A lysine on a loop of the target, an acyl-CoA thioesterase from Sphingomonadales, sits where CDR1 and CDR3 of the starting nanobody come together. CDR2 lies across neighbouring strands, while CDR3 also reaches a second loop. Every structure and every change in binding described here comes from computation, and none has been measured.

Target sequence: MTPFERKITATQDDIDELGHVNNAVWVRWIQDMATAHWTAVADPDHVDAYVWVVTRHEIDYLRAVLPGETVTGHTWVGEAPKGARFDRHVEFVGEDGKPRVRAKTTWAIIDKASGRPIRVPPDVAAPFLK

Starting nanobody: QVQLQESGGGLVQPGGSLRLSCAASGFTISKYAMYWVRQAPEKGLEWVSTILAEQGIPYYKDSVKGRFTVSRDNAKNTLYLQMNSLKPEDAAQYYCARETPGYDRDDDYGYRGQGTQVTVSS

Computed backbone of the complex, before any changes:
């Protein structure tokens, strides 16, 4: 299956005093990629039943992005879940083909009905494991 | 030491095919984003293709998309570029390159080999 992707263009609102995209904006874009992929691929009943919370981000800031620059974000899940936790990868690439930001985010699944973490159900994980 | 050696270039007619190889040593090819770039006479370096670290997601310049395929063989530590439907504008010296670590916005494919020449003539 083709990895999920979206394009994002940096605007002045994304820019810090150093003249490039703020590190905190990258965290938002990383989470937006995950949310978009979940919403696009997951069974609607699972979207209704479960919410995901971030427990850890590991982010490499490889190359700055300037106002007006467009990046393509790619996201995928590379490994099976471990208990309630499911690791997700995101990588953003510039128009010159060079990576800008590379991330691994650990998400924990919460059952909305109980309010508690649960083991990731196999049918919830399956569409993301290829 | 990081070393890259390109091969497989040559003379081909328009519409022909070539497969370039890039043998890597001094690092594990799957741990880095790898690039193909090219340089025509009197022009700067032009990005052609990227294969991303780990999962190997490929990315292409629009003008070569559908005609070129980047791949790698991790066991041989070798990067490939399959070039089909070659056009005169594809003629260039082709280089493979490895991503440079760190926060260097101005880094232009600093880890690259000596290149291999692709000539397309009618």
């Amino acid at each position: 299956m083709t990895p999920f992707e979206r394009k994002i263009t940096a605007t002045q609102d994304d820019i810090d005093e150093l003249g490039h995209v703020n590190n905190a904006v990258w965290v938002r874009w990383i989470q937006d990629m995950a949310t978009a992929h979940w919403t696009a691929v997951a069974d609607p009943d699972h979207v209704d039943a479960y919410v995901w919370v971030v427990t850890r981000h590991e982010i490499d800031y490889l190359r700055a992005v300037l106002p007006g620059e467009t990046v393509t974000g790619h996201t995928w899940v590379g490994e099976a879940p471990k208990g309630a936790r499911f690791d997700r990868h995101v990588e953003f690439v510039g128009e010159d083909g060079k990576p800008r930001v590379r991330a691994k985010t650990t998400w924990a699944i919460i059952d909305k009905a109980s309010g508690r973490p649960i083991r990731v159900p196999p049918d919830v994980a399956a569409p993301f494991l290829k | 030491q990081v070393q890259l050696q390109e091969s497989g270039g040559g003379l081909v007619q328009p519409g022909g095919s070539l497969r370039l190889s890039c043998a890597a040593s001094g690092f594990t090819i799957s741990k880095y984003a790898m690039y193909w770039v090219r340089q025509a006479p009197e022009k700067g370096l032009e990005w052609v293709s990227t294969i991303l670290a780990e999962q190997g997601i490929p990315y292409y310049k629009d003008s070569v998309k559908g005609r070129f395929t980047v791949s790698r063989d991790n066991a041989k530590n070798t990067l490939y570029l399959q070039m089909n439907s070659l056009k005169p504008e594809d003629a260039a010296q082709y280089y493979c390159a490895r991503e440079t670590p760190g926060y260097d916005r101005d880094d232009d494919y600093g880890y690259r080999g000596q290149g291999t020449q692709v000539t397309v003539s009618s």

Numbering runs sequentially along each chain rather than following an antibody scheme, and that lysine is target K98. Each mutant is made from the working design, the best so far, and compared with it.

## Y109→Q

In CDR3, binder Y109 rests against target K98 and hydrogen-bonds to the backbone of target D96. Does Y109→Q make the binder stick better?

No, predicted binding stays roughly where it was, and the working design keeps tyrosine. The glutamine finds no lasting partner, and binder D107 loses its backbone hydrogen bond to target K98. These contacts may be dispensable, or new packing between binder T50 and target G97 may compensate.

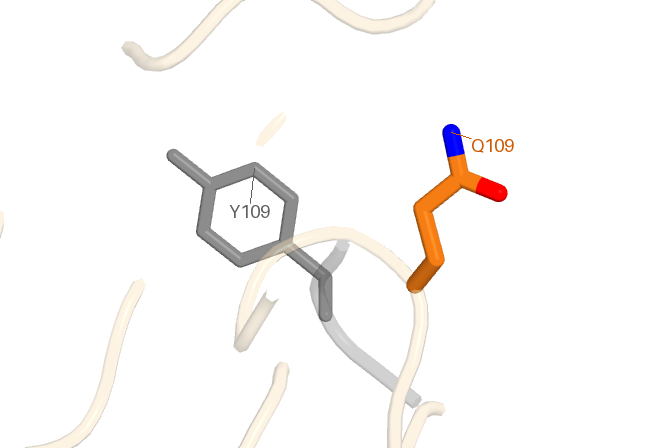
Y109→Q, with the old binder laid onto the new pose, shows the old side chain in gray and the new in orange; target residues, when drawn in close-ups, are blue. Throughout, dashed lines are the polar contacts of just the one model drawn; the text follows the consensus of the predictions, so the two can differ.

## P101→L and Y103→W

In CDR3, binder P101 makes no regular contact, while Y103 lies against target Y61 and L62. Would you keep or drop a mutant with P101→L and Y103→W?

Keep it; predicted binding improves, and both substitutions enter the working design. The leucine grazes target R102, the tryptophan retains the tyrosine's partners, and binder R105 and D107 gain polar contacts with target K98. The larger ring may cover its hydrophobic patch better, but neither substitution can be credited alone.

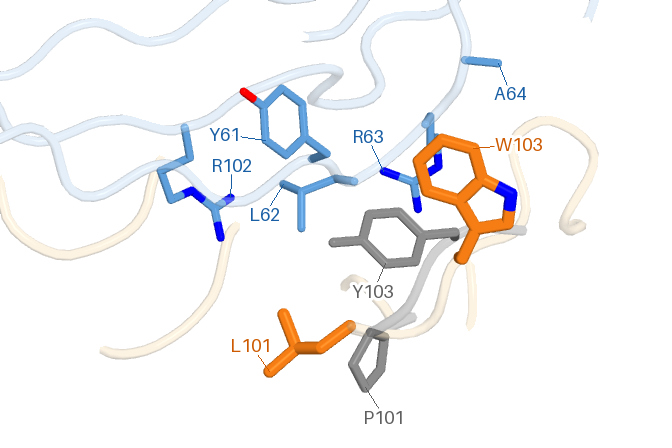
P101→L and Y103→W with target Y61, L62, R63, A64 and R102.

## L101→P and D104→F

Binder L101 brushes target R102, and the backbone of binder D104 hydrogen-bonds to target R63. Do L101→P and D104→F bring a gain in affinity?

No, they reduce predicted affinity and are set aside. Neither new residue engages the target, and binder R105 loses contacts with target A64, L66 and K98. Either substitution could have disturbed the shape of CDR3.

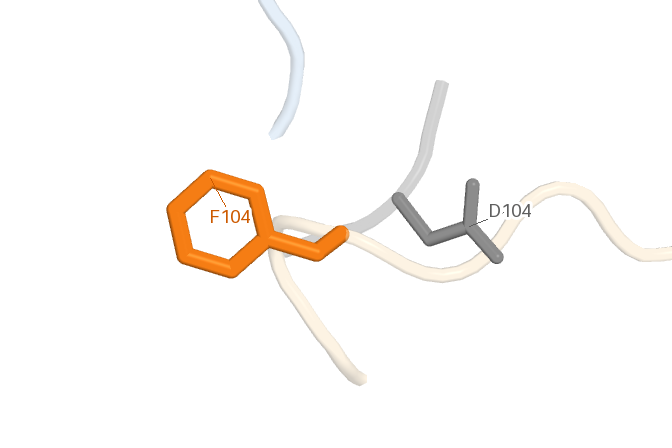
A close-up of D104→F.

## D108→P

Binder D108, in CDR3, has no consistent partner on the target. Would D108→P bind any differently from the working design?

Yes, it is predicted to bind far more weakly, so aspartate stays. Proline is also out of contact, and the backbone hydrogen bond between binder D104 and target R63 disappears. That hardly explains so large a drop; proline's restricted backbone probably distorts the loop.

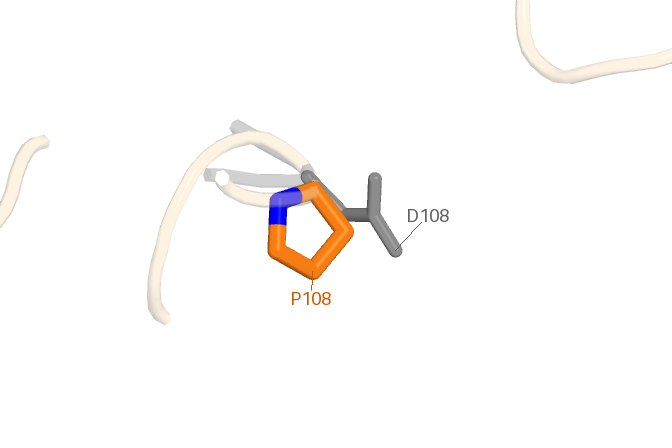
A close-up of D108→P.

## R105→M and Y109→W

Binder R105 forms a salt bridge with target E69, lies along A64 and L66, and hydrogen-bonds with A64 and K98, despite the like charge of target R100 nearby. Binder Y109 meets target D96 and K98. Do R105→M and Y109→W help the binder stick?

No, they make modelled binding worse and are discarded. Methionine touches only target R63, while tryptophan keeps K98 but loses the bond to D96. The pose shifts, taking binder Y35 off target K98 and P99 and breaking the bond between binder T50 and target G97. Lost polar anchoring at either substituted position is a plausible cause.

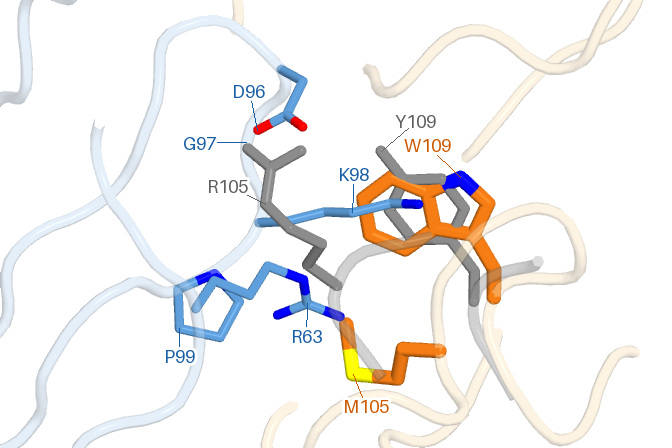
R105→M and Y109→W with target R63, D96, G97, K98 and P99, the old binder laid onto the new pose.

## W103→Y and R105→G

Binder W103 covers target Y61 and L62, and binder R105 links target A64, L66, E69 and K98. Is the mutant with W103→Y and R105→G one to keep?

Drop it; predicted binding suffers. Tyrosine only skims target L62, glycine holds nothing, and binder D107 loses its salt bridge with target K98. Reduced packing and a more flexible loop could both contribute.

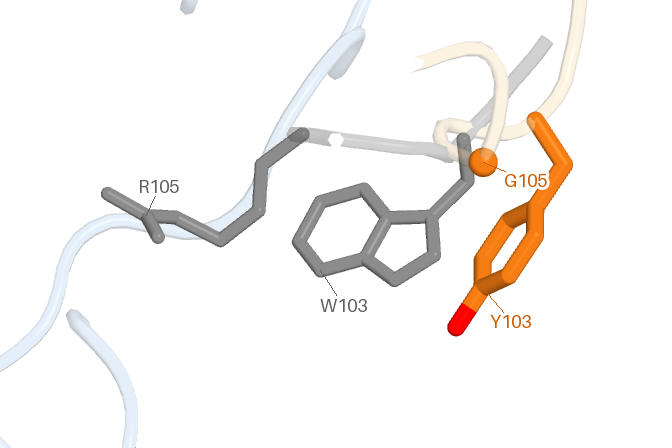
W103→Y and R105→G, with the old binder laid onto the new pose.

## R105→A

Here binder R105, with its salt bridge to target E69 and its packing along target A64 and L66, changes alone. Is R105→A a gain-of-affinity substitution?

No, it lowers computed affinity, so arginine remains. Alanine just reaches target R63, which loses its bonds to binder D104 and D107, although D104 gains a backbone bond with target L62. The arginine appears to matter in its own right, perhaps also by positioning its neighbours.

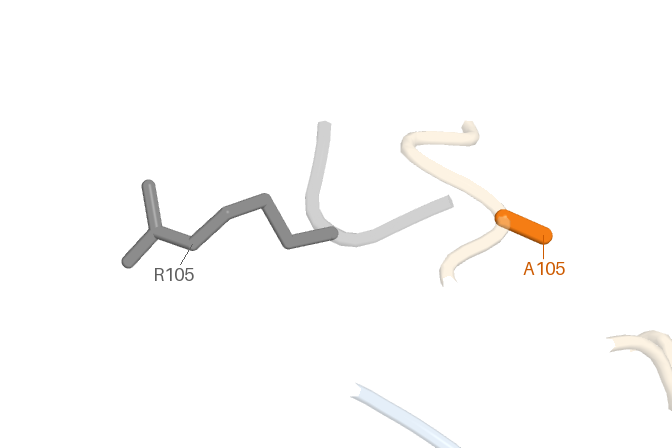
R105→A, with the old binder laid onto the new pose.

## R105→S

Binder R105 offers hydrogen bonds as well as charge to the target stretch from A64 to E69. Would R105→S, which supplies a hydroxyl, change how the binder holds on?

Yes, it is expected to hold more weakly and is not kept. Serine brushes target R63, while binder D104 loses its bond to that residue and binder D107 its salt bridge with target K98. Polarity apparently cannot replace arginine's reach and charge.

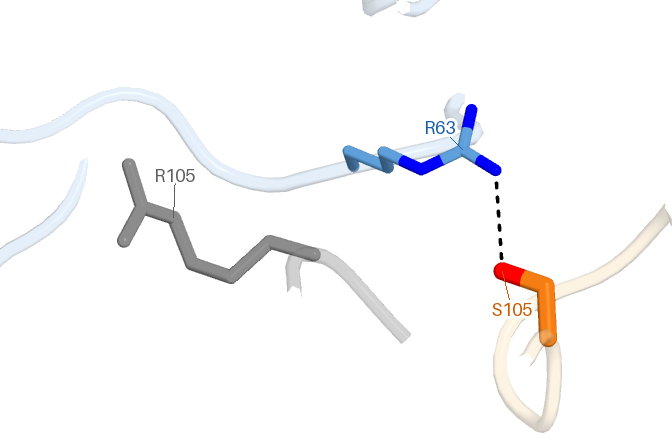
R105→S near target R63, with the old binder laid onto the new pose.

## D107→S

Binder D107 forms salt bridges with target R63 and K98, and its backbone also bonds to K98. Does D107→S give a better grip?

No, predicted binding worsens, and aspartate is retained. Serine hydrogen-bonds to target K98, but the salt bridges vanish, as does the backbone bond from binder R105 to that lysine. A negative charge probably suits this position between basic residues.

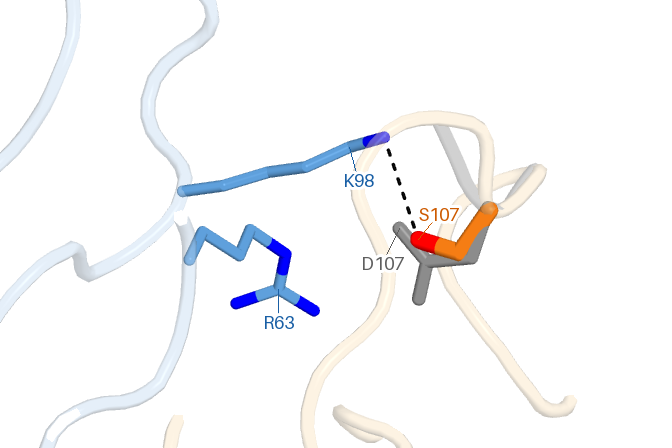
D107→S with target R63 and K98.

## G102→E

Binder G102, in CDR3, lightly touches target L62. Would you keep G102→E or drop it?

Keep it; modelled binding improves, and E102 joins the working design. Glutamate touches target L62 just as lightly, but binder W103 now reaches target H20, while binder R105 gives up its packing against target A64. The benefit may be indirect, with the loss of glycine's flexibility helping to seat the tryptophan.

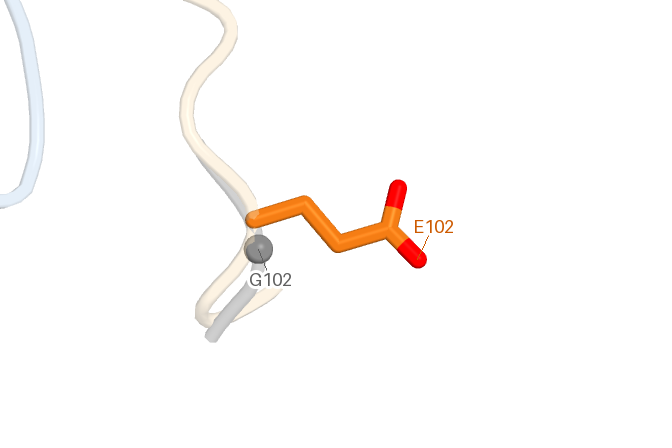
A close-up of G102→E.

## A53→P

Binder A53 sits in CDR2 without a lasting target contact. Does A53→P raise affinity?

No, predicted affinity falls, and alanine stays. Proline settles against target R102, yet binder W103 loses its hold on target H20, R63 and A64. The new contact may tilt the binder at the expense of CDR3.

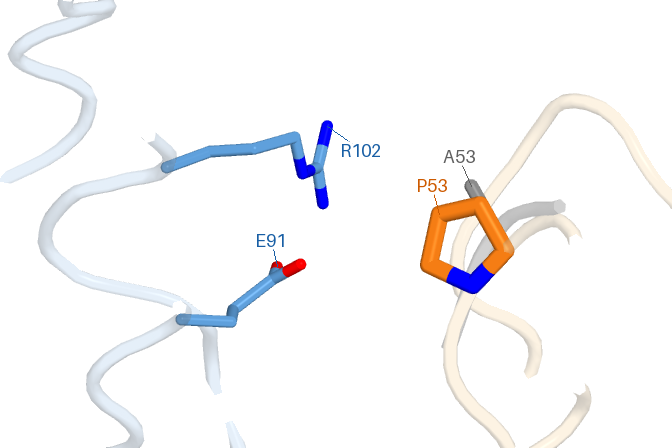
A53→P with target E91 and R102.

## G110→A

Binder G110, near the end of CDR3, does not engage the target. Would G110→A make any difference to binding?

Yes, computed binding is weaker, so glycine remains. Alanine makes no contact either. Binder D108 gains salt bridges with target R63 and K98, but binder W103 leaves target H20, Y61 and L62. Glycine probably permits a loop shape that keeps the ring in place.

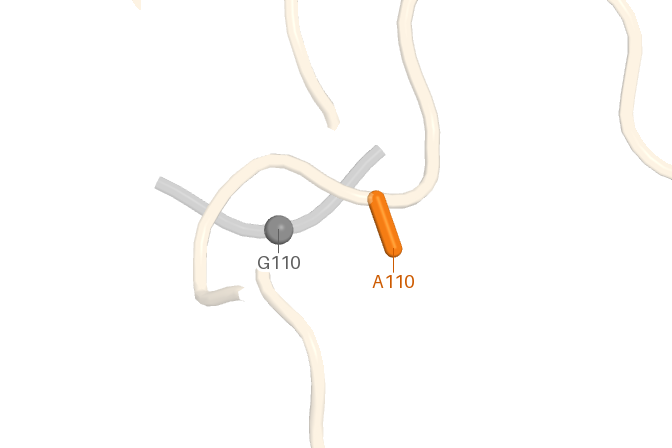
A close-up of G110→A.

## I57→F and W103→E

Binder I57, in CDR2, rests on target P3 and W76, while binder W103 spans target H20 and Y61 through A64. Do I57→F and W103→E make the binder stick better?

No, they worsen predicted binding, and neither is kept. Phenylalanine adds target M1 to the old contacts, but glutamate finds no partner. Binder D104 and R105 lose contacts around target R63 and A64, even as binder L101 and D106 gain others. Losing the tryptophan is the likelier cause, though the effects are not separated.

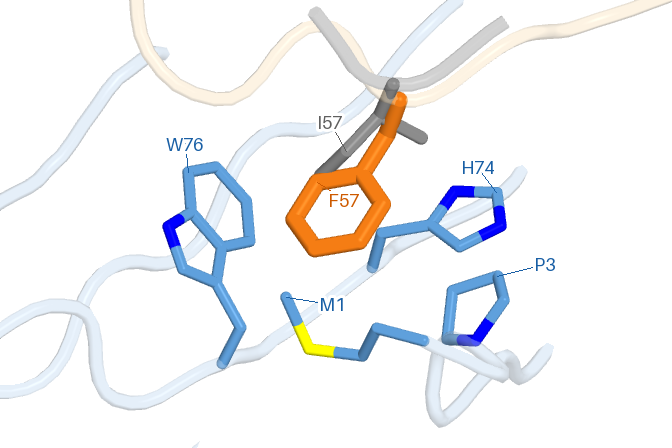
I57→F with target M1, P3, H74 and W76.

## D104→N

Binder D104 meets target R63 through a backbone hydrogen bond. Should the D104→N mutant be kept or dropped?

Drop it; binding is predicted to suffer. Asparagine lies against target R63 and bonds with the backbones of L62 and A64, and binder D106 picks up target K98. However, binder R105 loses contacts with target R63, A64 and L66, suggesting that asparagine displaces a more useful neighbour.

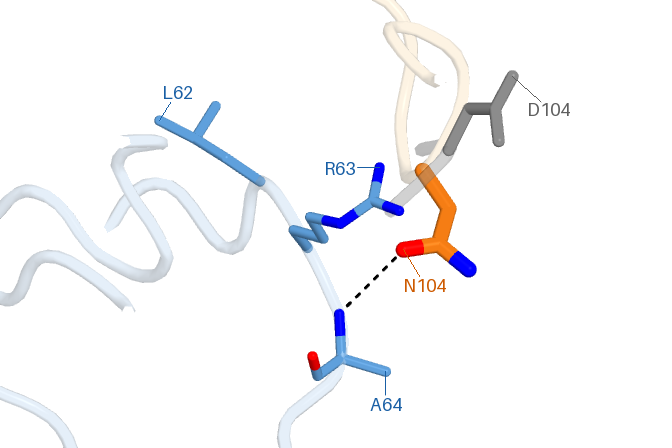
D104→N with target L62, R63 and A64.

## Q55→P

Binder Q55, in CDR2, leans on W76 in a target strand. Is Q55→P a gain-of-affinity substitution?

Yes, predicted affinity improves, and P55 enters the working design. Proline meets the same tryptophan, so the contacts alone do not explain the gain. Its ring may suit the aromatic surface or steady the CDR2 turn.

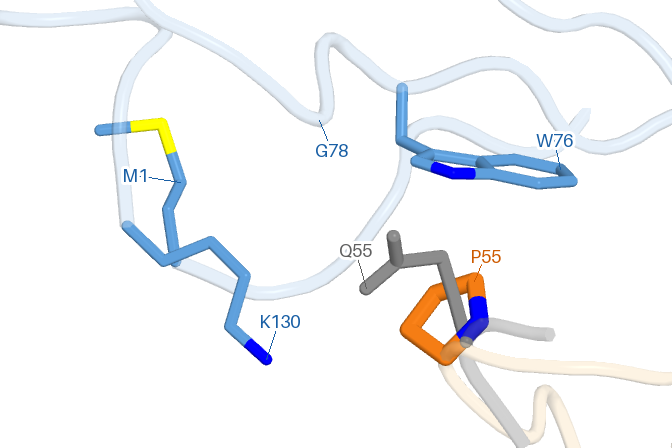
Q55→P with target M1, W76, G78 and K130.

## The resulting design

The best design carries Q55→P, P101→L, G102→E and Y103→W. It is predicted to bind far better than the starting nanobody, and its interface is modelled with confidence.

Final sequence: QVQLQESGGGLVQPGGSLRLSCAASGFTISKYAMYWVRQAPEKGLEWVSTILAEPGIPYYKDSVKGRFTVSRDNAKNTLYLQMNSLKPEDAAQYYCARETLEWDRDDDYGYRGQGTQVTVSS

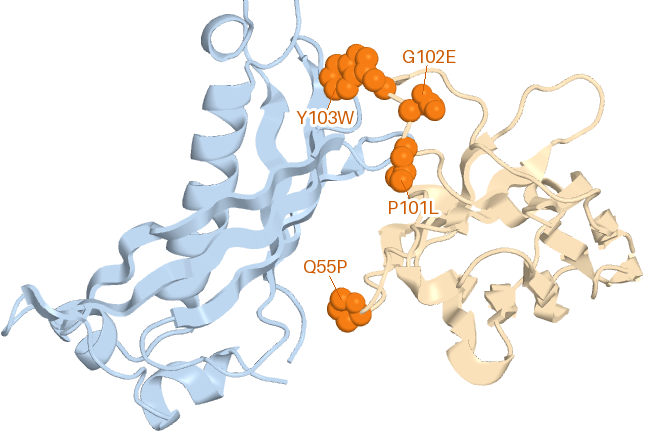
The whole final complex, with the target pale blue, the binder pale orange and the side chains that differ from the start as orange spheres.

## What this target wants

The predictions favor a CDR3 with a large aromatic at binder position 103, covering target H20 and Y61 through A64. They also favor arginine at binder 105, reaching target E69, and an acidic residue at binder 107, between target R63 and K98. Binder Y109 seems less critical, since glutamine is tolerated there in the starting design.

Elsewhere, the favored design sets nonpolar binder P55 and I57 against target W76. Binder Y35, W47 and T50 hold the target loop from D96 to P99, binder L52 and Y59 lie on the strands, and binder E99 pairs with target R102, though no mutant tests these supporting residues.

The predictions also favor glutamate over glycine at binder 102, and keeping D104 and G110, probably for loop shape. They argue against small, uncharged replacements at binder 105 and 107, and against proline at 53 and especially 108. Above all, they disfavor new contacts that come at the cost of unseating binder W103 or R105.